User: The target is a bleomycin resistance protein from Flavobacteriales, possibly one domain of it, and the binder is a 71-residue minibinder.

Target sequence: METSFHMSLPCVSVSSTQDFYVNKLGAKLGRHTQTWLDINLFGHQLTFIKAAKFEFSKPSYVFESKVLPTFHFGVIVDSIVWKKIYANLQDSGMKLVTESTFLEGKIGQHKSFFVEDPNGYMLEFKSFKKPTETFKH

Starting binder: SSSKQFARQMYDMLSSMLSFVQERMAERAERRASGDGGGDEEEDAEADALDAELAFYLFEAIDSAYSFLNQ

The two are predicted to dock like this:
């Protein structure tokens, strides 16, 4: 017996979060108000809740001996979706950091890119050459 | 599963976020205790209240992810 996973995250602004996730990433918009927003992020259910002051750009982002620069999570999508998101973000002028393909020609071969959302979350989008290898080392 | 993998990532990220918020609250309190200045008491009190609210949301989110991972 299993239940669906749904996560709530703080955000700086409902409107900027909606613009990024819906218009730039192409995620699906759910219910929303002035203070919170439901997003289906390629199969993952998220709710962003406006926090009155939500800020992660303080000195801890520049503290070099302890790595807390950005908070991150990854999403796995198929290759077609991966390319579409990449193109949409490039067209929107977003800064993307890409990684080279790992394990070329081997089990687990994949590609990824990173993008920062307007709240300071760092998102990684991964695509595997063979979808059945998604959960392998 | 994909949901458990995503939940684990969220748990880890949210835990780091909570630690960050708690540390900046502690730094603010420590500055006050040392008699230092520079701070506006009303501004520090407002910052503490906002950080407490954020920590509460993070704690609730962490608890939710933990419960999902241990079902």
């Amino acid at each position: 017996m299993e239940t669906s996973f749904h996560m709530s995250l703080p955000c700086v602004s409902v409107s900027s979060t909606q613009d990024f996730y819906v218009n730039k990433l192409g995620a699906k918009l759910g219910r929303h108000t002035q203070t919170w927003l439901d997003i289906n992020l390629f199969g993952h259910q998220l709710t962003f809740i406006k926090a009155a002051k939500f800020e992660f750009s303080k000195p801890s982002y520049v503290f070099e001996s302890k790595v807390l620069p950005t908070f991150h999570f990854g999403v796995i999508v198929d290759s077609i979706v991966w390319k579409k998101i990449y193109a949409n973000l490039q067209d929107s002028g977003m800064k993307l950091v890409t990684e080279s393909t790992f394990l070329e020609g081997k089990i687990g071969q994949h590609k990824s890119f990173f993008v920062e959302d307007p709240n300071g979350y760092m998102l990684e989008f991964k695509s595997f050459k063979k979808p059945t290898e998604t959960f392998k080392h | 599963s994909s949901s458990k993998q995503f939940a684990r990532q969220m748990y880890d990220m949210l835990s780091s976020m909570l630690s960050f918020v708690q540390e900046r609250m502690a730094e603010r309190a420590e500055r006050r205790a040392s008699g230092d200045g520079g701070g506006d008491e009303e501004e520090d009190a407002e910052a503490d209240a906002l950080d407490a609210e954020l920590a509460f949301y993070l704690f609730e989110a962490i608890d939710s992810a933990y419960s999902f991972l241990n079902q």

What is the site like?

Model: The target's strands offer a hydrophobic surface, including F5, M7, L9 and F73, bordered by loops carrying F54, F56 and F71. Two binder helices lie against it. All structures and binding outcomes here are computed rather than measured.

User: The starting binder is our first reference. Classify the effect of A7I/Q71M on binding as increased, decreased or unchanged.

Model: Greatly decreased, by prediction. In the reference, binder A7 on helix 1 rests against target F5, and the binder's terminal Q71 hydrogen-bonds to target T3. The variant has no reliable placement. Isoleucine may crowd target F5, but this trial cannot separate the mutations.

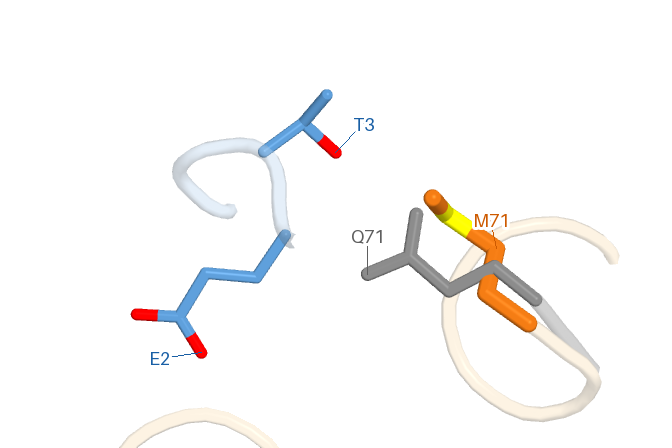
Q71M near target E2 and T3, overlaid on the reference pose, with the old side chain gray, the new one orange and target residues blue. Only one of the repeated predictions is pictured each time, with dashes for its possible hydrogen bonds; the discussion ignores those that don't recur across predictions.

User: Does S2A/L54I/Y57I sacrifice binding strength?

Model: No, predicted strength improves, and this becomes the reference. On helix 2, binder I57 keeps tyrosine's contact with target I49 and adds target P10, while binder I54 gives up that proline but stays against target F54. Binder A2 only grazes the target, and binder F68 loses target S4. A compact aliphatic group may suit position 57, though the gain belongs to all three mutations together.

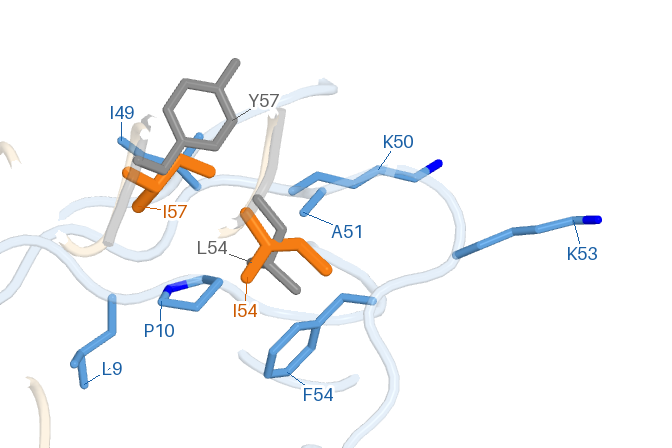
Y57I and L54I beside target P10, I49 and F54.

User: Identify the impact of M17W/F68V on binding strength.

Model: Predicted strength falls sharply, so the reference stays. Binder M17 sits among target P10, F56, F71 and Y121, and binder F68 leans on target F5. The variant cannot be placed with confidence. A rigid indole may not fit where flexible methionine does, or valine may be too short to replace the ring.

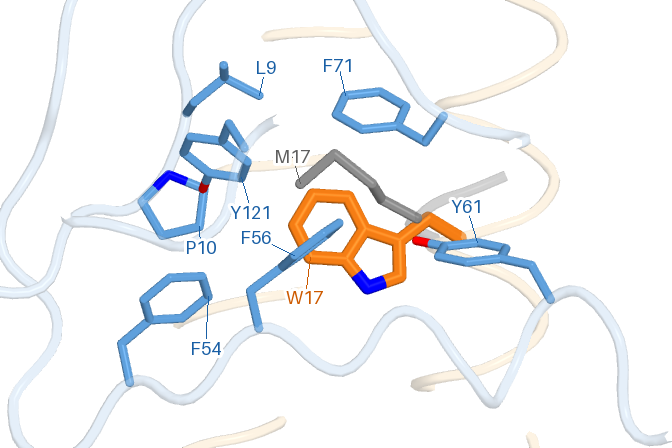
M17W among target P10, F54, F56, F71 and Y121.

User: Is binding preserved, improved or reduced following A7F/R24L/A61L?

Model: Greatly reduced in the prediction, and nothing is kept. Beforehand, binder A7 meets target F5, binder R24 hydrogen-bonds to the backbone of target E55, and binder A61 brushes target M7 and S8. No dependable pose emerges afterward. Enlarging two alanines that face the strands plausibly holds the helices away from them.

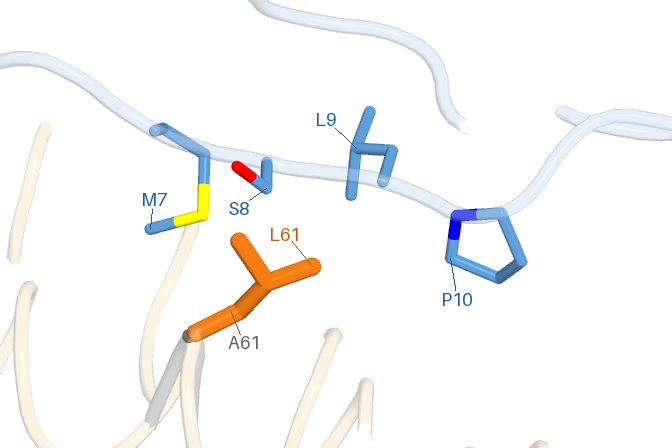
A61L overlaid on the reference pose, near target M7, S8, L9 and P10.

User: True or false: S16H/S67T makes this a weaker binder.

Model: False, it is predicted to be stronger, and both mutations carry forward. Binder S16 on helix 1 touches target F71. Histidine keeps that contact, reaches target P59 and hydrogen-bonds to target S57, including its backbone. Binder position 67 has no lasting contact either way, so the longer, polar ring is the likelier cause. Nearby, binder D12 gains target F71, while binder M17 loses target P10 and F71.

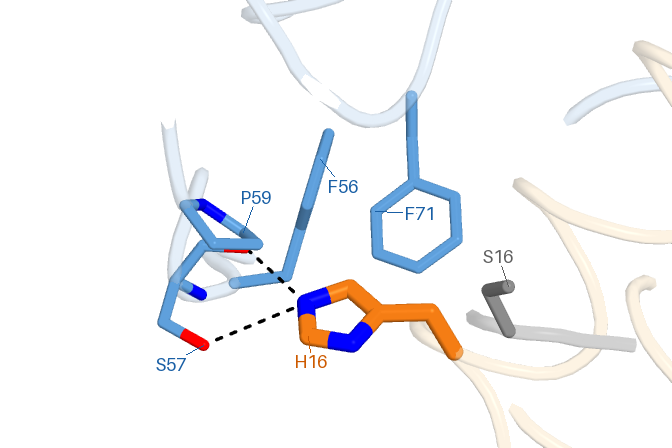
S16H beside target F56, S57, P59 and F71.

User: After M10A/M17Q/F20H, does the binder attach better than before?

Model: No, about as before in the model, so the reference stands. Binder A10 retains target M7 and F73 but loses L9 and L46. Binder Q17 trades packing against target F54 and Y121 for a hydrogen bond to the target S57 backbone, which binder H16 gives up. Binder H20 still meets target F56 and S57. Gains and losses may cancel.

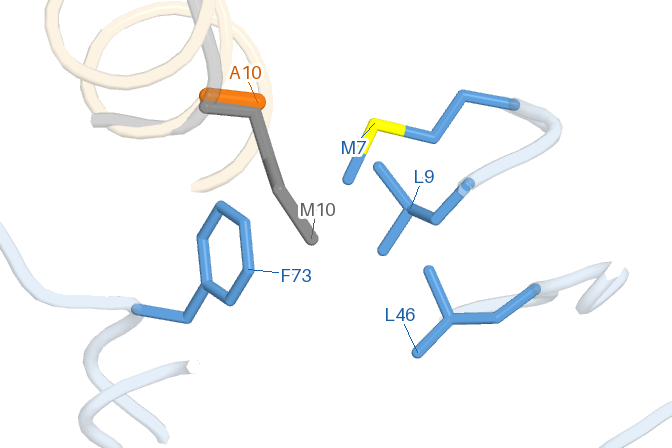
M10A facing target M7, L9, L46 and F73.

User: Classify the effect of F6A/H16Q/E53T on binding.

Model: Predicted binding is greatly decreased, and the mutations are dropped. In the reference, binder F6 nestles against target H44, L46 and F73, binder H16 bonds to target S57, and binder E53 hardly reaches the target. The variant finds no convincing pose. Removing the phenyl ring probably leaves a hydrophobic gap, though losing histidine could matter too.

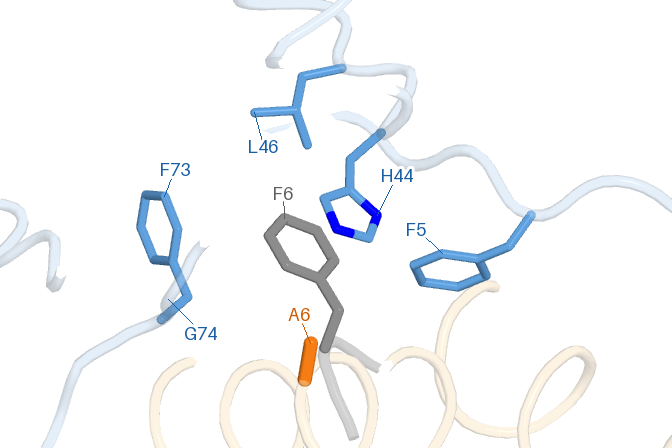
F6A overlaid on the reference pose, near target H44, L46 and F73.

User: Does F20H/L50G sacrifice binding strength?

Model: No, computed strength improves, making this the new reference. Binder H20 keeps target F56 but lets go of E55 and S57, and binder G50 only skims target A52, where leucine packs. The gains lie further along helix 2: binder E53 meets target A51 and hydrogen-bonds to the target A52 backbone, and binder I54 also reaches that alanine. Removing bulk may let the helix settle against this loop.

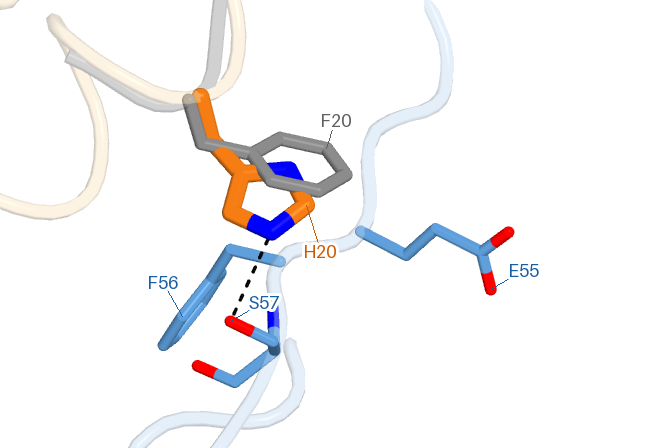
F20H beside target E55, F56 and S57.

User: Identify the impact of M17Q/E53Y on binding strength.

Model: Predicted strength is essentially unaffected, and neither mutation is adopted. Binder Q17 again loses target F54 and Y121 and takes over the target S57 backbone bond from binder H16, apparently moving a bond without adding one. Binder Y53 stays on target A51 but lacks the bond to target A52. The contacts do not explain why these losses cost so little.

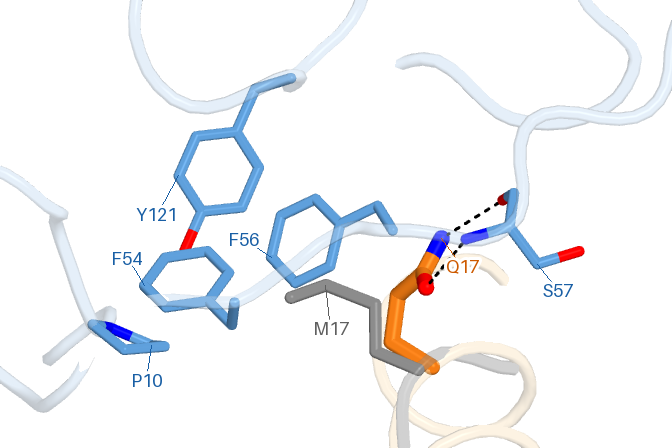
M17Q among target F54, F56, S57 and Y121.

User: Is binding preserved, improved or reduced following H20R/I57F?

Model: Modelled binding is much reduced, so the reference holds. The pose shifts: binder R20 leaves target F56 and makes only glancing contacts, while binder F57 keeps target P10 and I49 but exchanges L9 for A51. Binder H16 also loses its bond to the target S57 backbone. Either larger side chain could be displacing the binder.

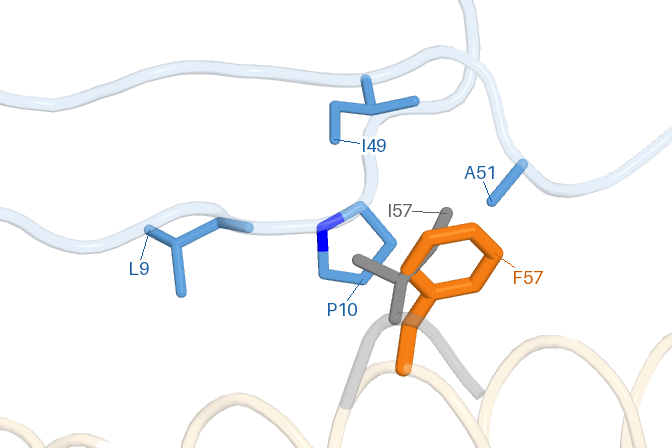
I57F beside target L9, P10, I49 and A51.

User: True or false: R24Q/Q71M weakens the binder.

Model: False; predicted binding barely shifts, and the reference is unchanged. Binder position 24 loses a faint contact with target E55, binder M71 packs against target T3 where glutamine only grazes it, and binder I54 loses target A52. Both mutated positions look peripheral. Tolerance of Q71M here also points toward A7I as the trouble in the first trial.

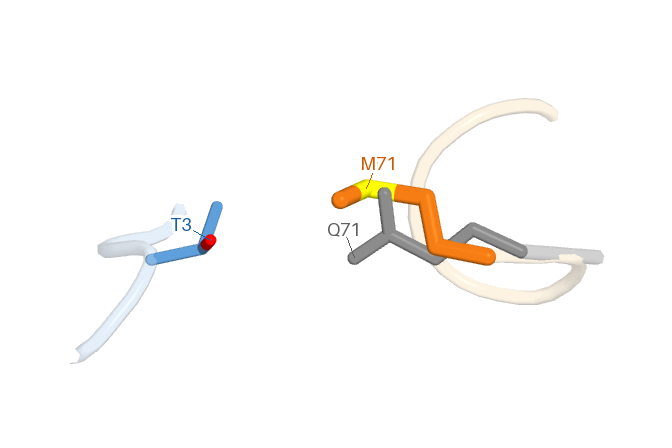
Q71M next to target T3.

User: After F6I/M10L, does the binder attach better?

Model: No, it is expected to attach far less well, and the pair is discarded. Binder F6 touches target F5, H44, L46, F73 and G74, whereas isoleucine keeps only H44 and F73. Binder L10 meets the same target residues as methionine: M7, L9 and F73. Binder A2 also loses target F135. The missing broad ring seems the likelier cause, although leucine's branching may contribute.

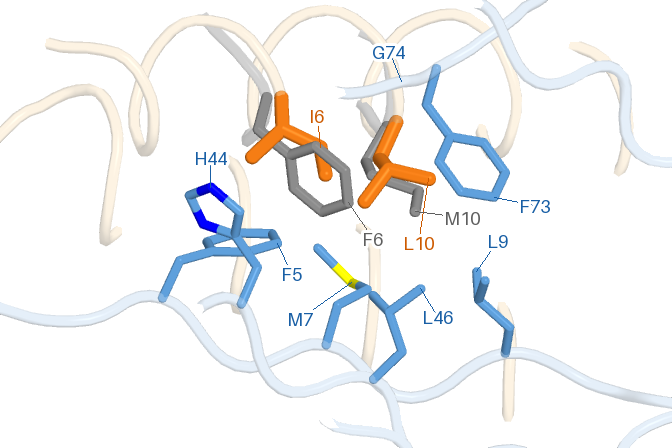
F6I and M10L against target F5, M7, L9, H44, L46 and F73.

User: Classify the effect of M10A/M17Q/A65L on binding.

Model: Decreased, according to the prediction, so these are left behind. Binder A10 loses target L9, and binder Q17 again swaps target F54 and Y121 for S57. Binder L65 keeps target F5 and adds target M7, which binder L14 loses. Since M10A/M17Q is tolerated earlier alongside F20H, crowding at position 65 is a reasonable suspicion, but the backgrounds differ.

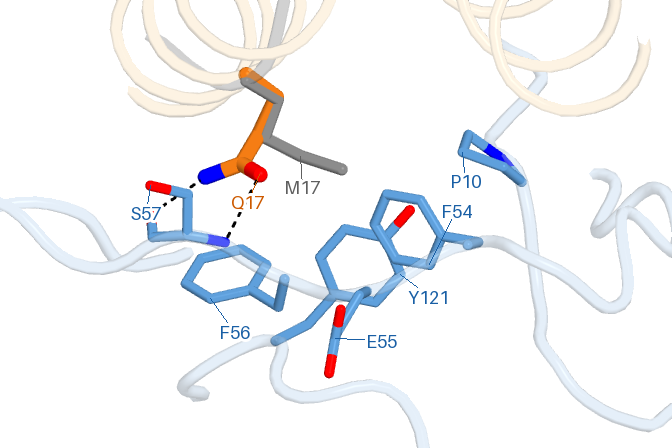
M17Q near target F54, E55, F56, S57 and Y121.

User: Does D12E/L58E sacrifice binding strength?

Model: Yes, predicted strength drops, and the reference remains. Binder E12 largely slips off target F71. Binder E58 still touches target P10, but puts a carboxylate where leucine offers a nonpolar surface, probably at a cost in shedding water. Binder H16 and E53 also lose hydrogen bonds to target S57 and A52, respectively, and binder H20 leaves target F56.

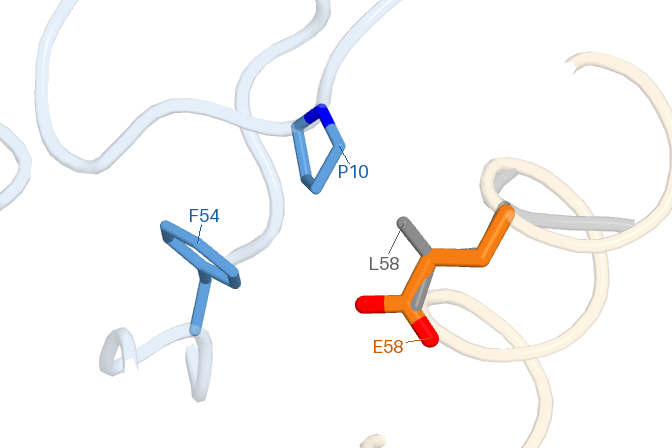
L58E beside target P10 and F54.

User: Identify the impact of F6Y/Q71H on binding strength.

Model: Computed strength decreases, so neither is kept. Binder Y6 holds target F5, H44 and F73 but loses L46 and G74, and binder H71 lacks glutamine's faint contact with target T3. As the terminus tolerates methionine, the likelier explanation is that tyrosine's hydroxyl fits poorly in a snug, mostly nonpolar pocket.

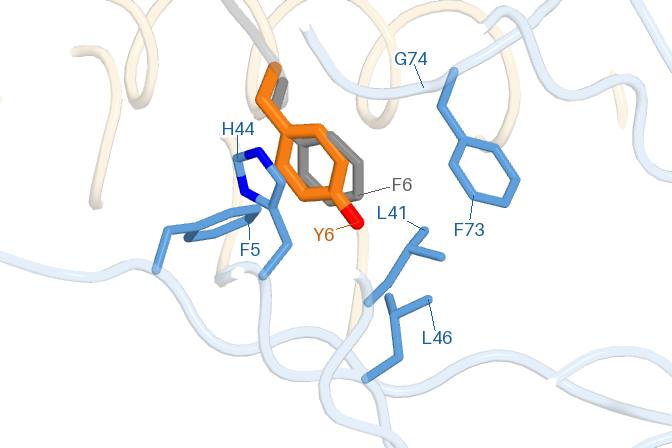
F6Y among target F5, L41, H44, L46, F73 and G74.

User: Is binding preserved, improved or reduced following Q5V/A7W?

Model: Severely reduced, by prediction, leaving the reference in place. Binder Q5 only brushes target I76 and F135, while binder A7 lies against target F5. The variant has no trustworthy pose to inspect. Every trial that enlarges position 7 ends this way, suggesting little room there, though each includes other mutations.

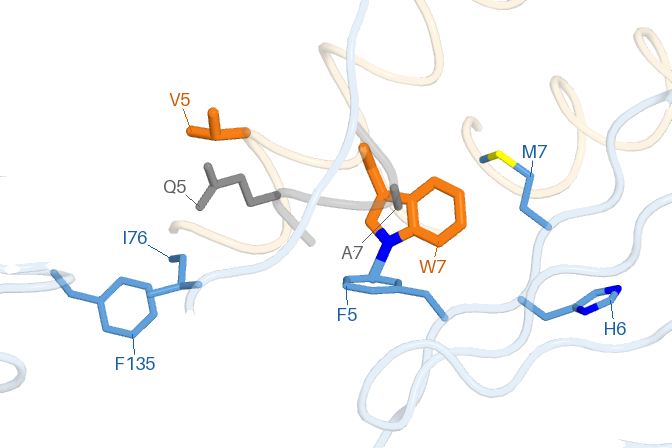
A7W and Q5V near target F5, M7, I76 and F135.

User: Which design is best overall?

Model: The one carrying S2A/S16H/F20H/L50G/L54I/Y57I/S67T. It is predicted to bind far better than the starting binder, and its interface is modelled with confidence.

Final binder: SASKQFARQMYDMLSHMLSHVQERMAERAERRASGDGGGDEEEDAEADAGDAEIAFILFEAIDSAYTFLNQ

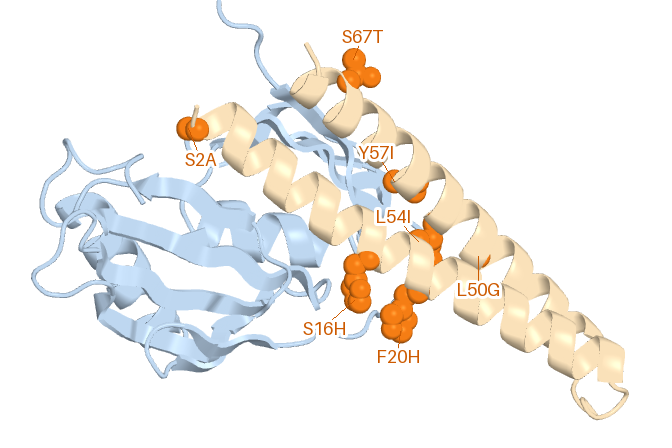
The whole final complex, with the target pale blue, the binder pale orange and side chains that differ from the start as orange spheres.

User: What does this target want from a binder?

Model: The predictions favor a closely fitted hydrophobic center with hydrogen bonds around it. On binder helix 1, that means phenylalanine at 6 against target F5, H44, L46 and F73, with binder M10, M13 and L14 covering the neighboring nonpolar surface. Binder M17 meets the target's aromatic F54, F56 and Y121, although glutamine there and alanine at 10 are tolerated in some combinations. At the edge, binder Q9 bonds to the target G74 backbone, and histidines at 16 and 20 engage target S57 and F56.

On binder helix 2, the favored design has aliphatic residues at 54, 57 and 58 over target P10, I49 and F54, glycine at 50, and glutamate at 53 reaching the target A52 backbone. Binder A7, A65 and F68 gather around target F5.

The predictions disfavor variants that replace binder F6, enlarge the alanines at 7, 61 or 65, put charge at 58, or carry M17W/F68V or H20R/I57F. Because every trial combines mutations, these preferences are inferences, best supported for phenylalanine at 6 and a small side chain at 7.